# Mutating a minibinder against a CENP-V/GFA protein

Our target was the CENP-V/GFA domain-containing protein from Ferrimonas marina.

Target sequence: MLISCHCGRVRVRFPHWPKRLTHCNCSICRRYASLWGYFTYSSLEIDGQEHLQTYVWGDRQIAFCHCRHCGCVTHYRPEPDCPDGRAAVNFQMAESAQVADIPVRRFDGADSWRYLD

Starting binder: GERERFIREMRRLFNELWTFLIKEDDMSVDEVEDELESLMERLGKMSLPEAVKELERFLERYKEKKR

Folding the sequences together gives this model.
Amino acid sequence: MLISCHCGRVRVRFPHWPKRLTHCNCSICRRYASLWGYFTYSSLEIDGQEHLQTYVWGDRQIAFCHCRHCGCVTHYRPEPDCPDGRAAVNFQMAESAQVADIPVRRFDGADSWRYLD
Amino acid sequence: GERERFIREMRRLFNELWTFLIKEDDMSVDEVEDELESLMERLGKMSLPEAVKELERFLERYKEKKR
């Protein structure tokens, strides 16, 4: 399965559609308006990595990645590198029809650190 | 603040456990996500400091099984 940033320069291939997507309300996720699907980092194939910029903040455990040309947040990965670590793909990059039937769970990353629904 | 500190610790322990289950227990991503969602639901009924301690104990029990 393959999705891309808006300009098409960064392409993310993943092994399967996730069973659920996560909407997190923490400071950075709220600003990105992101919709996360989780994978092992090693299961992702990412083309156009030369077009990526990263942002690491807070506890510096994860790096958020975006296309420097169109600004699309594409994924985040473990920091430091950990192939078996948890990565997230931003499914806002998918067509609405592709994800329409995937349940979305709300996660309170800002305050209680628990699922709300 | 104090709340943010506990949230950072929860995230660190969660990610450590997630990786441990993938790597050491040979679980699929779907299995790990299901297991940890159930765990997080239980921990969400506690205060954050209590939840951190419980997650630490849970992680230690898993590590001890591998010895």

Every structure and outcome here was a computed prediction, not a laboratory measurement.

## Round 1: M10H+R12H+E37K

In the binder's first helix, M10 lay against target W113 and R12 against Q61. In its second, E37 touched target Y115 and formed salt bridges with R20 and R105.

Predicted affinity following M10H+R12H+E37K turned out far lower. The binder shifted: H10 had left W113, H12 still met Q61, and K37 touched target F107 and Y115 near the positive R86. Charge repulsion and lost packing were both plausible causes.

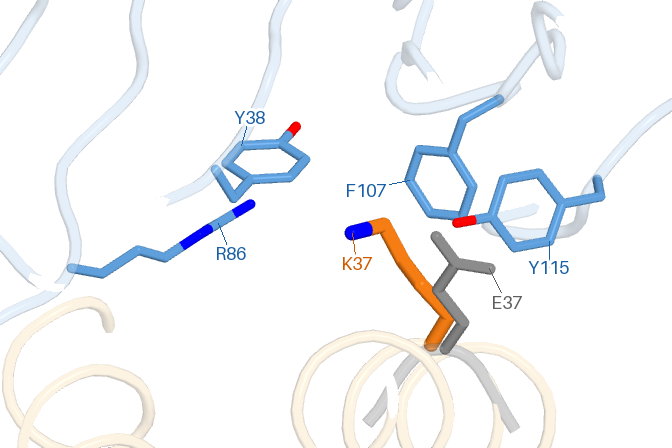
E37K near target Y38, R86, F107 and Y115, with the old binder overlaid on the new pose, the old side chain gray, the new orange and target residues blue. Dashes in these pictures mark polar contacts in a single prediction; the text counts only contacts that most of the models share.

## Round 2: E33V

Binder E33, in helix 2, rested on target Y38 and paired with R86.

With E33V, the binder was predicted to hold the target more loosely. Valine made no lasting contact, probably because it lacked glutamate's reach and charge.

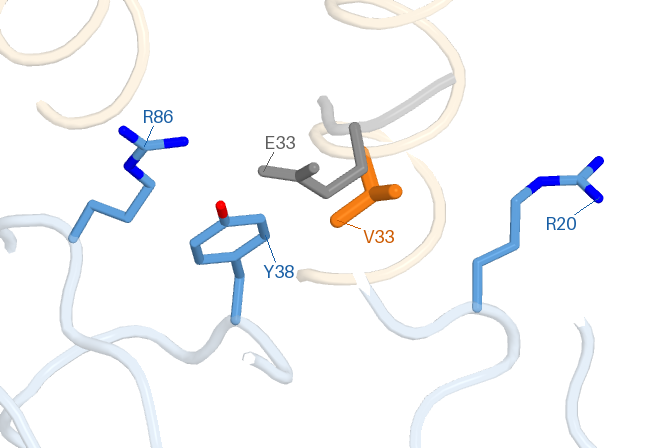
E33V beside target R20, Y38 and R86.

## Round 3: I7L

Binder I7, in helix 1, leaned on target D111 and W113.

The I7L mutation enhanced predicted affinity, giving us a new incumbent. Leucine kept both partners and added target A110. Moving the branch one carbon outward apparently fitted this surface better.

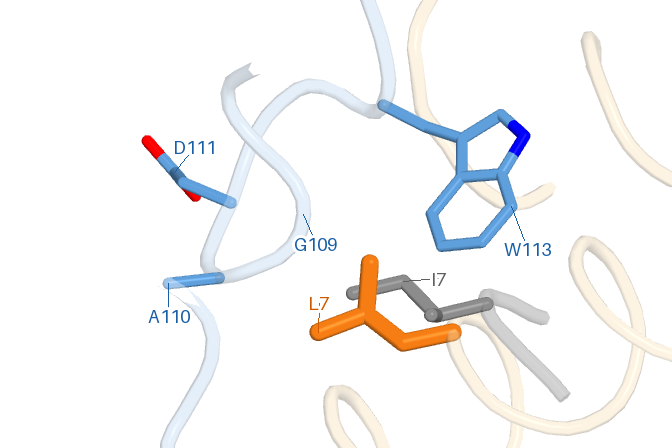
I7L beside target G109, A110, D111 and W113.

## Round 4: W18F+T19I+P49K

Further along helix 1, W18 spanned target F39, T40, G85 and R86, and T19 met target D84. Binder P49, in helix 3, had no regular partner.

Carrying W18F+T19I+P49K, the design was expected to bind worse than the incumbent. I19 spread across target C82, D84 and G85, but F18 missed target F39, and binder F14 lost R86. The smaller ring was a reasonable suspect, though it was not tested alone.

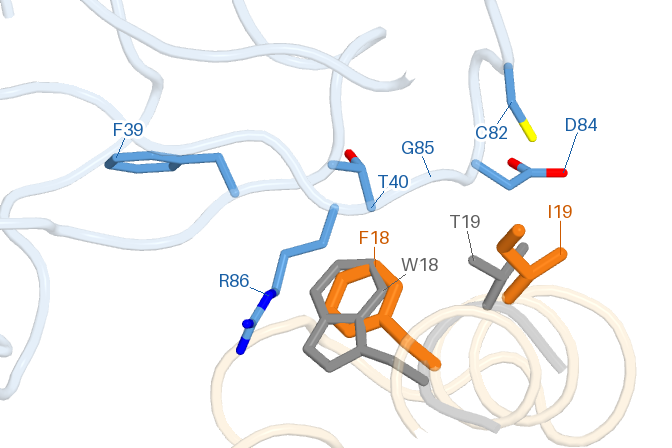
W18F+T19I beside target F39, T40, C82, D84, G85 and R86.

## Round 5: F14L

Binder F14, midway along helix 1, sat against target R86 and W113.

Computed affinity following F14L fell sharply. Leucine retained only W113, and binder L7 lost target A110. A flat aromatic face suits both arginine and tryptophan, and leucine presumably could not replace it.

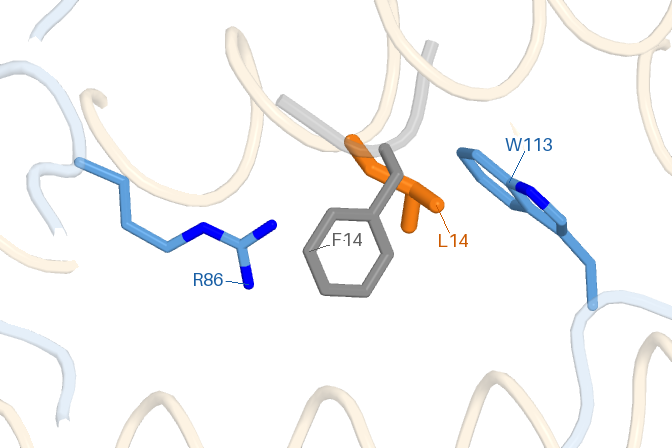
F14L with target R86 and W113.

## Round 6: D30E

Binder D30, early in helix 2, touched target K19.

As for D30E, the prediction was looser binding. Glutamate still touched K19, and the binder even gained contacts elsewhere, so the contacts left this result unexplained.

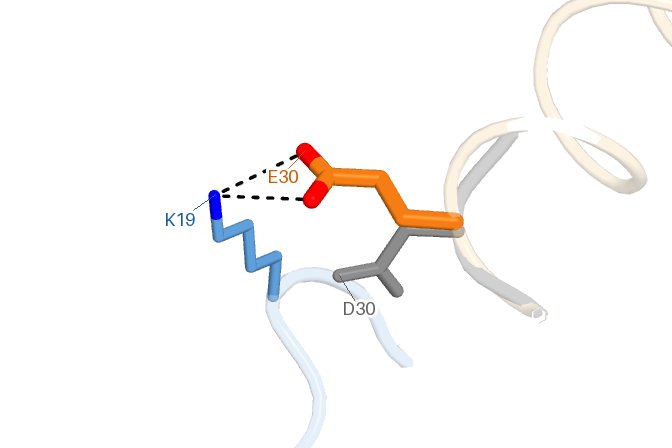
D30E with target K19.

## Round 7: R8Y

Binder R8, in helix 1, lay along target G58 and D59.

The R8Y mutation was roughly neutral for predicted affinity and was not kept. Tyrosine held both contacts and its backbone hydrogen-bonded to target Q61, while binder F14 lost target W113. Positive charge seemed dispensable here.

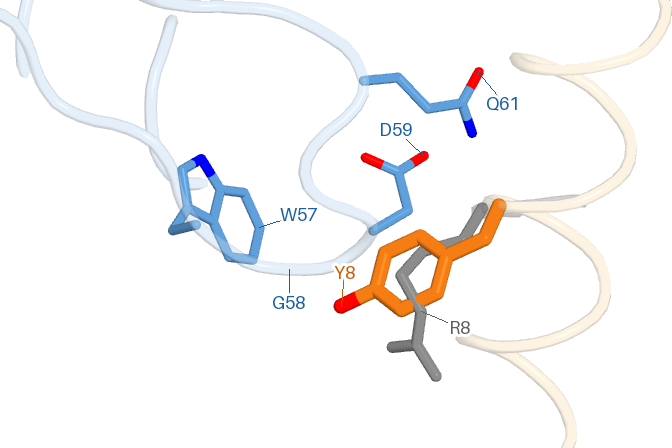
R8Y beside target W57, G58, D59 and Q61.

## Round 8: E33D

In this incumbent, E33 touched target Y38, paired with R86 and hydrogen-bonded through its backbone to R20.

Carrying E33D, the binder was modelled as binding worse. Aspartate only grazed R20, and binder W18 and E37 lost target F39 and Y115, respectively. Since the charge was preserved, reach seemed to matter, at least in this design.

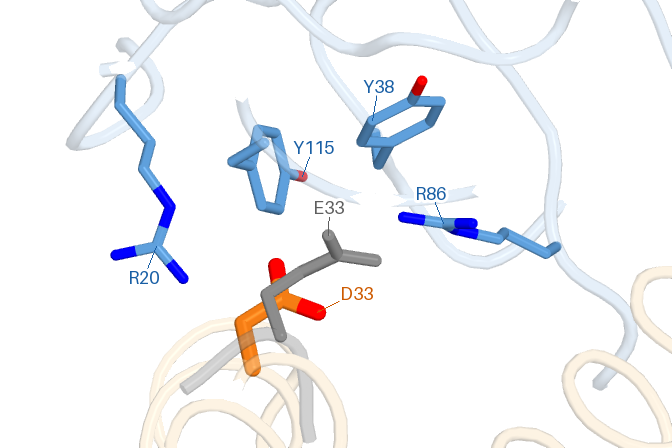
E33D beside target R20, Y38, R86 and Y115.

## Round 9: R3K+R8N+K23R

Along helix 1, R3 formed a salt bridge with target D111, R8 met target G58 and D59, and K23 just brushed target D84.

Predicted affinity following R3K+R8N+K23R turned out higher, and all three were carried forward. K3 kept its bridge, N8 touched D59 and bonded through its backbone to target Q61, and R23 settled against D84 in a new salt bridge. Arginine's broad charged tip may have helped, but we could not separate the three contributions.

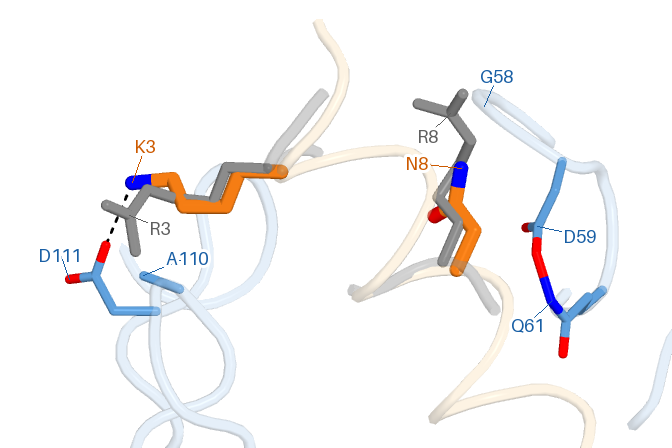
R3K+R8N beside target G58, D59, Q61, A110 and D111.

## Round 10: K45D

Binder K45, in the loop after helix 2, made no persistent target contact.

With K45D, the prediction was tighter binding, and this became the incumbent. Aspartate itself only skimmed target R114, but its neighbors engaged: binder L43 packed against R114, the G44 backbone hydrogen-bonded to it, and M40 reached target Y115. Reversing the charge probably let the loop approach that arginine.

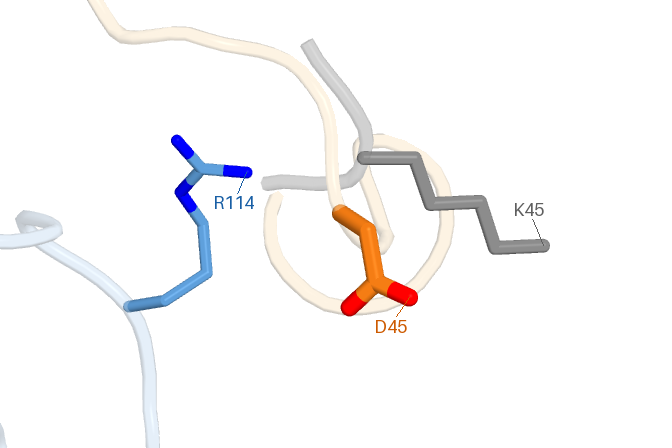
K45D with target R114.

## Round 11: D34N

Binder D34, in helix 2, formed salt bridges with target K19 and R20.

The D34N mutation reduced computed affinity. Asparagine managed only a hydrogen bond to R20, and binder E33 lost its bridge to target R86. With size nearly unchanged, the missing charge was the likely cause.

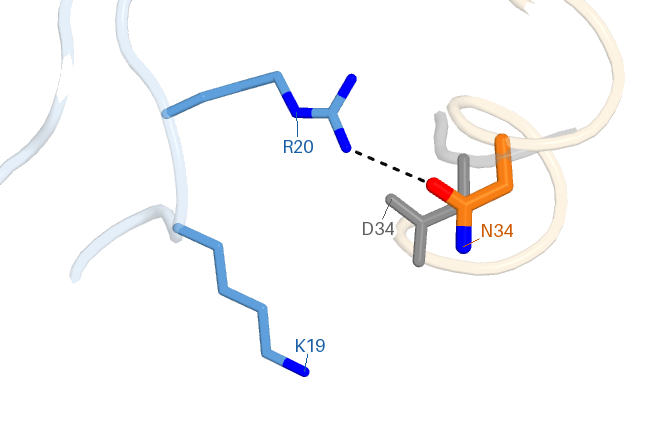
D34N with target K19 and R20.

## Round 12: S47D

Binder loop residue S47 made only glancing contact with target R114.

Carrying S47D, the design was expected to bind much like the incumbent, which stayed. Aspartate found no stable partner, so its charge apparently went unused.

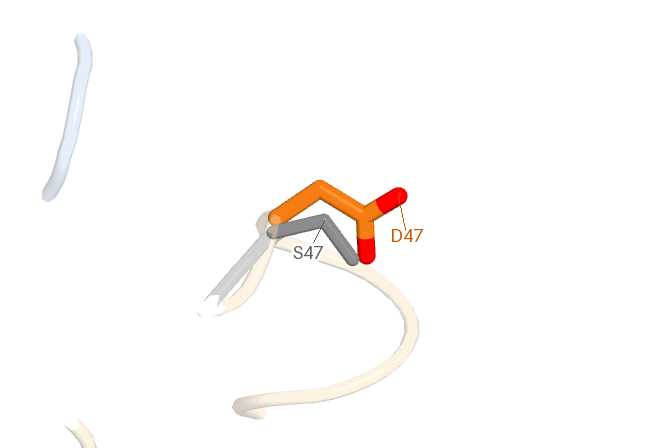
S47D, with no target residue near enough to draw.

## Round 13: F14Y+D34S+G44Y

Binder F14 touched target R86 and W113, D34 paired with target K19 and R20, and the G44 backbone bonded to target R114.

Modelled affinity following F14Y+D34S+G44Y came out lower. Y14 kept both partners, but S34 lost the salt bridges and Y44 traded the hydrogen bond for packing. Binder M40 and L43 also lost contacts. Given D34N, the lost charge could have contributed, while F14Y's own effect remained unknown.

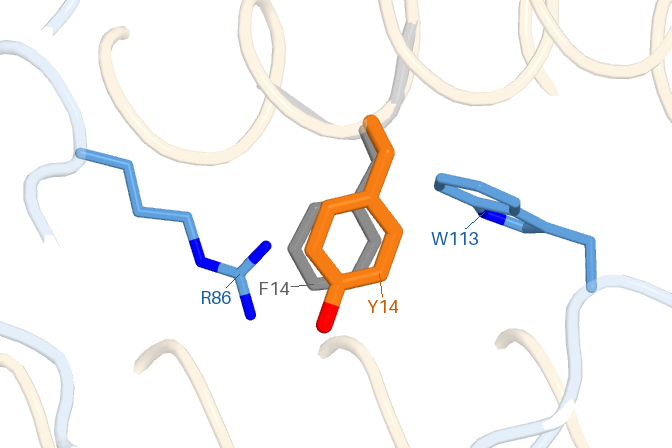
F14Y with target R86 and W113.

## Round 14: E33D

Binder E33 still rested on target Y38 and paired with R86, now in an incumbent that included R3K+R8N+K23R+K45D.

With E33D, this binder was predicted to hold the target about as tightly as before, and we kept glutamate. Aspartate lost the bridge and scarcely reached target R20 and Y38. Perhaps the contacts gained since round 8 cushioned the loss.

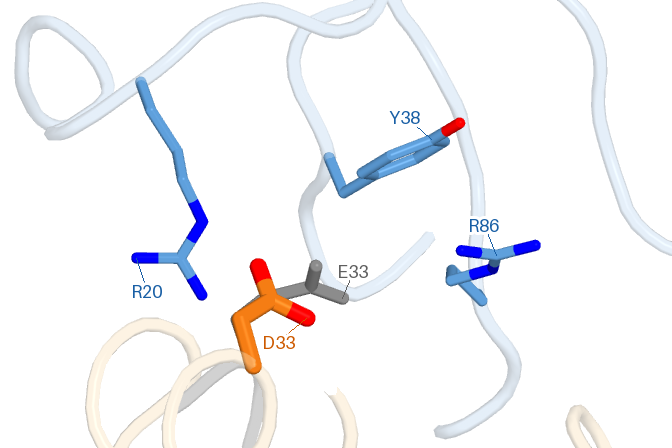
E33D beside target R20, Y38 and R86.

## Round 15: E37I

Binder E37 lay against target R20, R105 and Y115, forming salt bridges with both arginines.

The E37I mutation was about neutral for predicted affinity and was not adopted. Isoleucine kept the packing against R20 and Y115, while binder N15 and W18 gained hydrogen bonds to target R86 and D84, respectively. These may have offset the lost bridges.

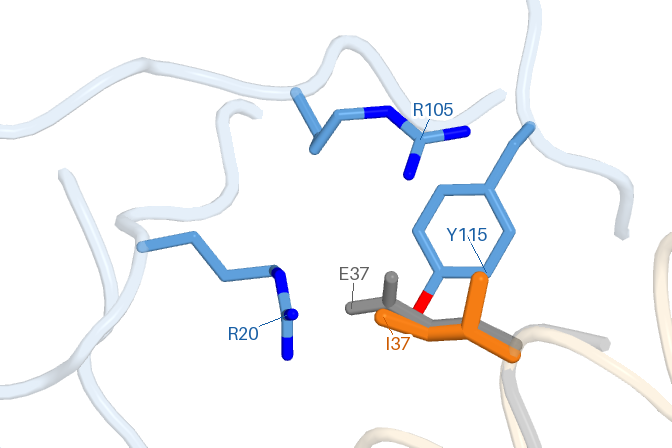
E37I beside target R20, R105 and Y115.

## Round 16: W18F+T19I+G44R

Binder W18 covered target F39, T40, G85 and R86, T19 touched target D84, and the G44 backbone bonded to target R114.

Carrying W18F+T19I+G44R, the design was predicted to bind worse than the incumbent. R44 preserved the backbone bond and I19 added target C82 and G85, but F18 again missed F39 and binder F14 again lost R86. The echo of round 4 cast suspicion on W18F+T19I, without isolating either.

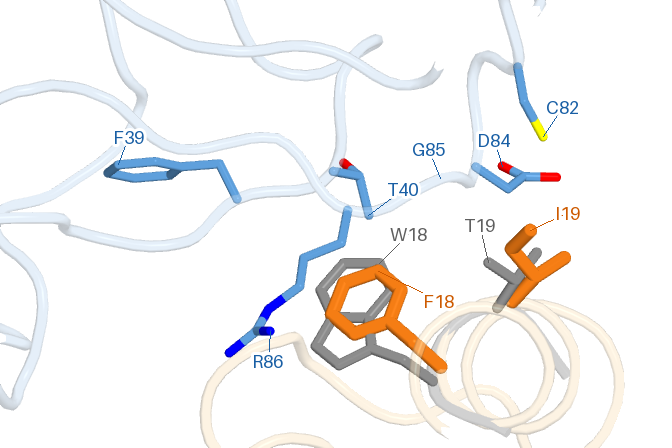
W18F+T19I beside target F39, T40, C82, D84, G85 and R86.

## What this target wants from a binder

The best design carried R3K+I7L+R8N+K23R+K45D and was predicted to bind far better than the start.

Final binder: GEKERFLNEMRRLFNELWTFLIREDDMSVDEVEDELESLMERLGDMSLPEAVKELERFLERYKEKKR

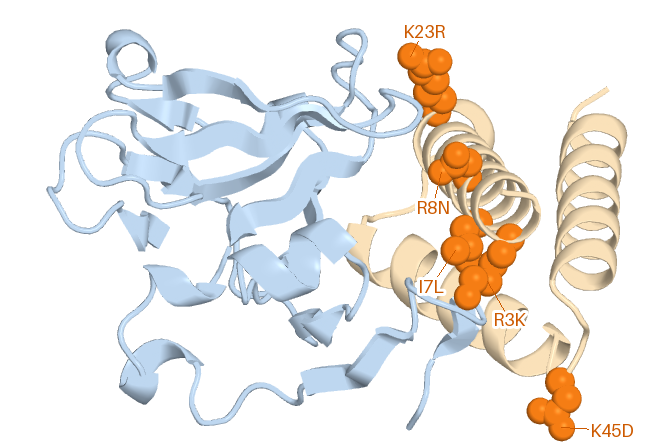
The final complex, with the target pale blue, the binder pale orange and mutated side chains as orange spheres.

So what did the predictions favor? First, a hydrophobic face: binder L7, M10, F14 and M40 around target W113, and W18 across target F39, T40, G85 and R86. Leucine beat isoleucine at 7, and phenylalanine far outdid leucine at 14.

Second, they favored complementary charges: binder K3, R11 and R23 faced target D111, D59 and D84, while the acids of helix 2 faced target K19, R20, R86 and R105. Aspartate was preferred at binder positions 30, 34 and 45, and glutamate was the safest choice at 33. Positions 8, 37 and 47 tolerated tyrosine, isoleucine and aspartate, respectively.

Finally, the predictions argued against removing the ring at 14, neutralizing 34, lengthening 30 or placing valine at 33. Less certainly, because they came with other mutations, lysine at 37 and W18F+T19I also looked worth avoiding.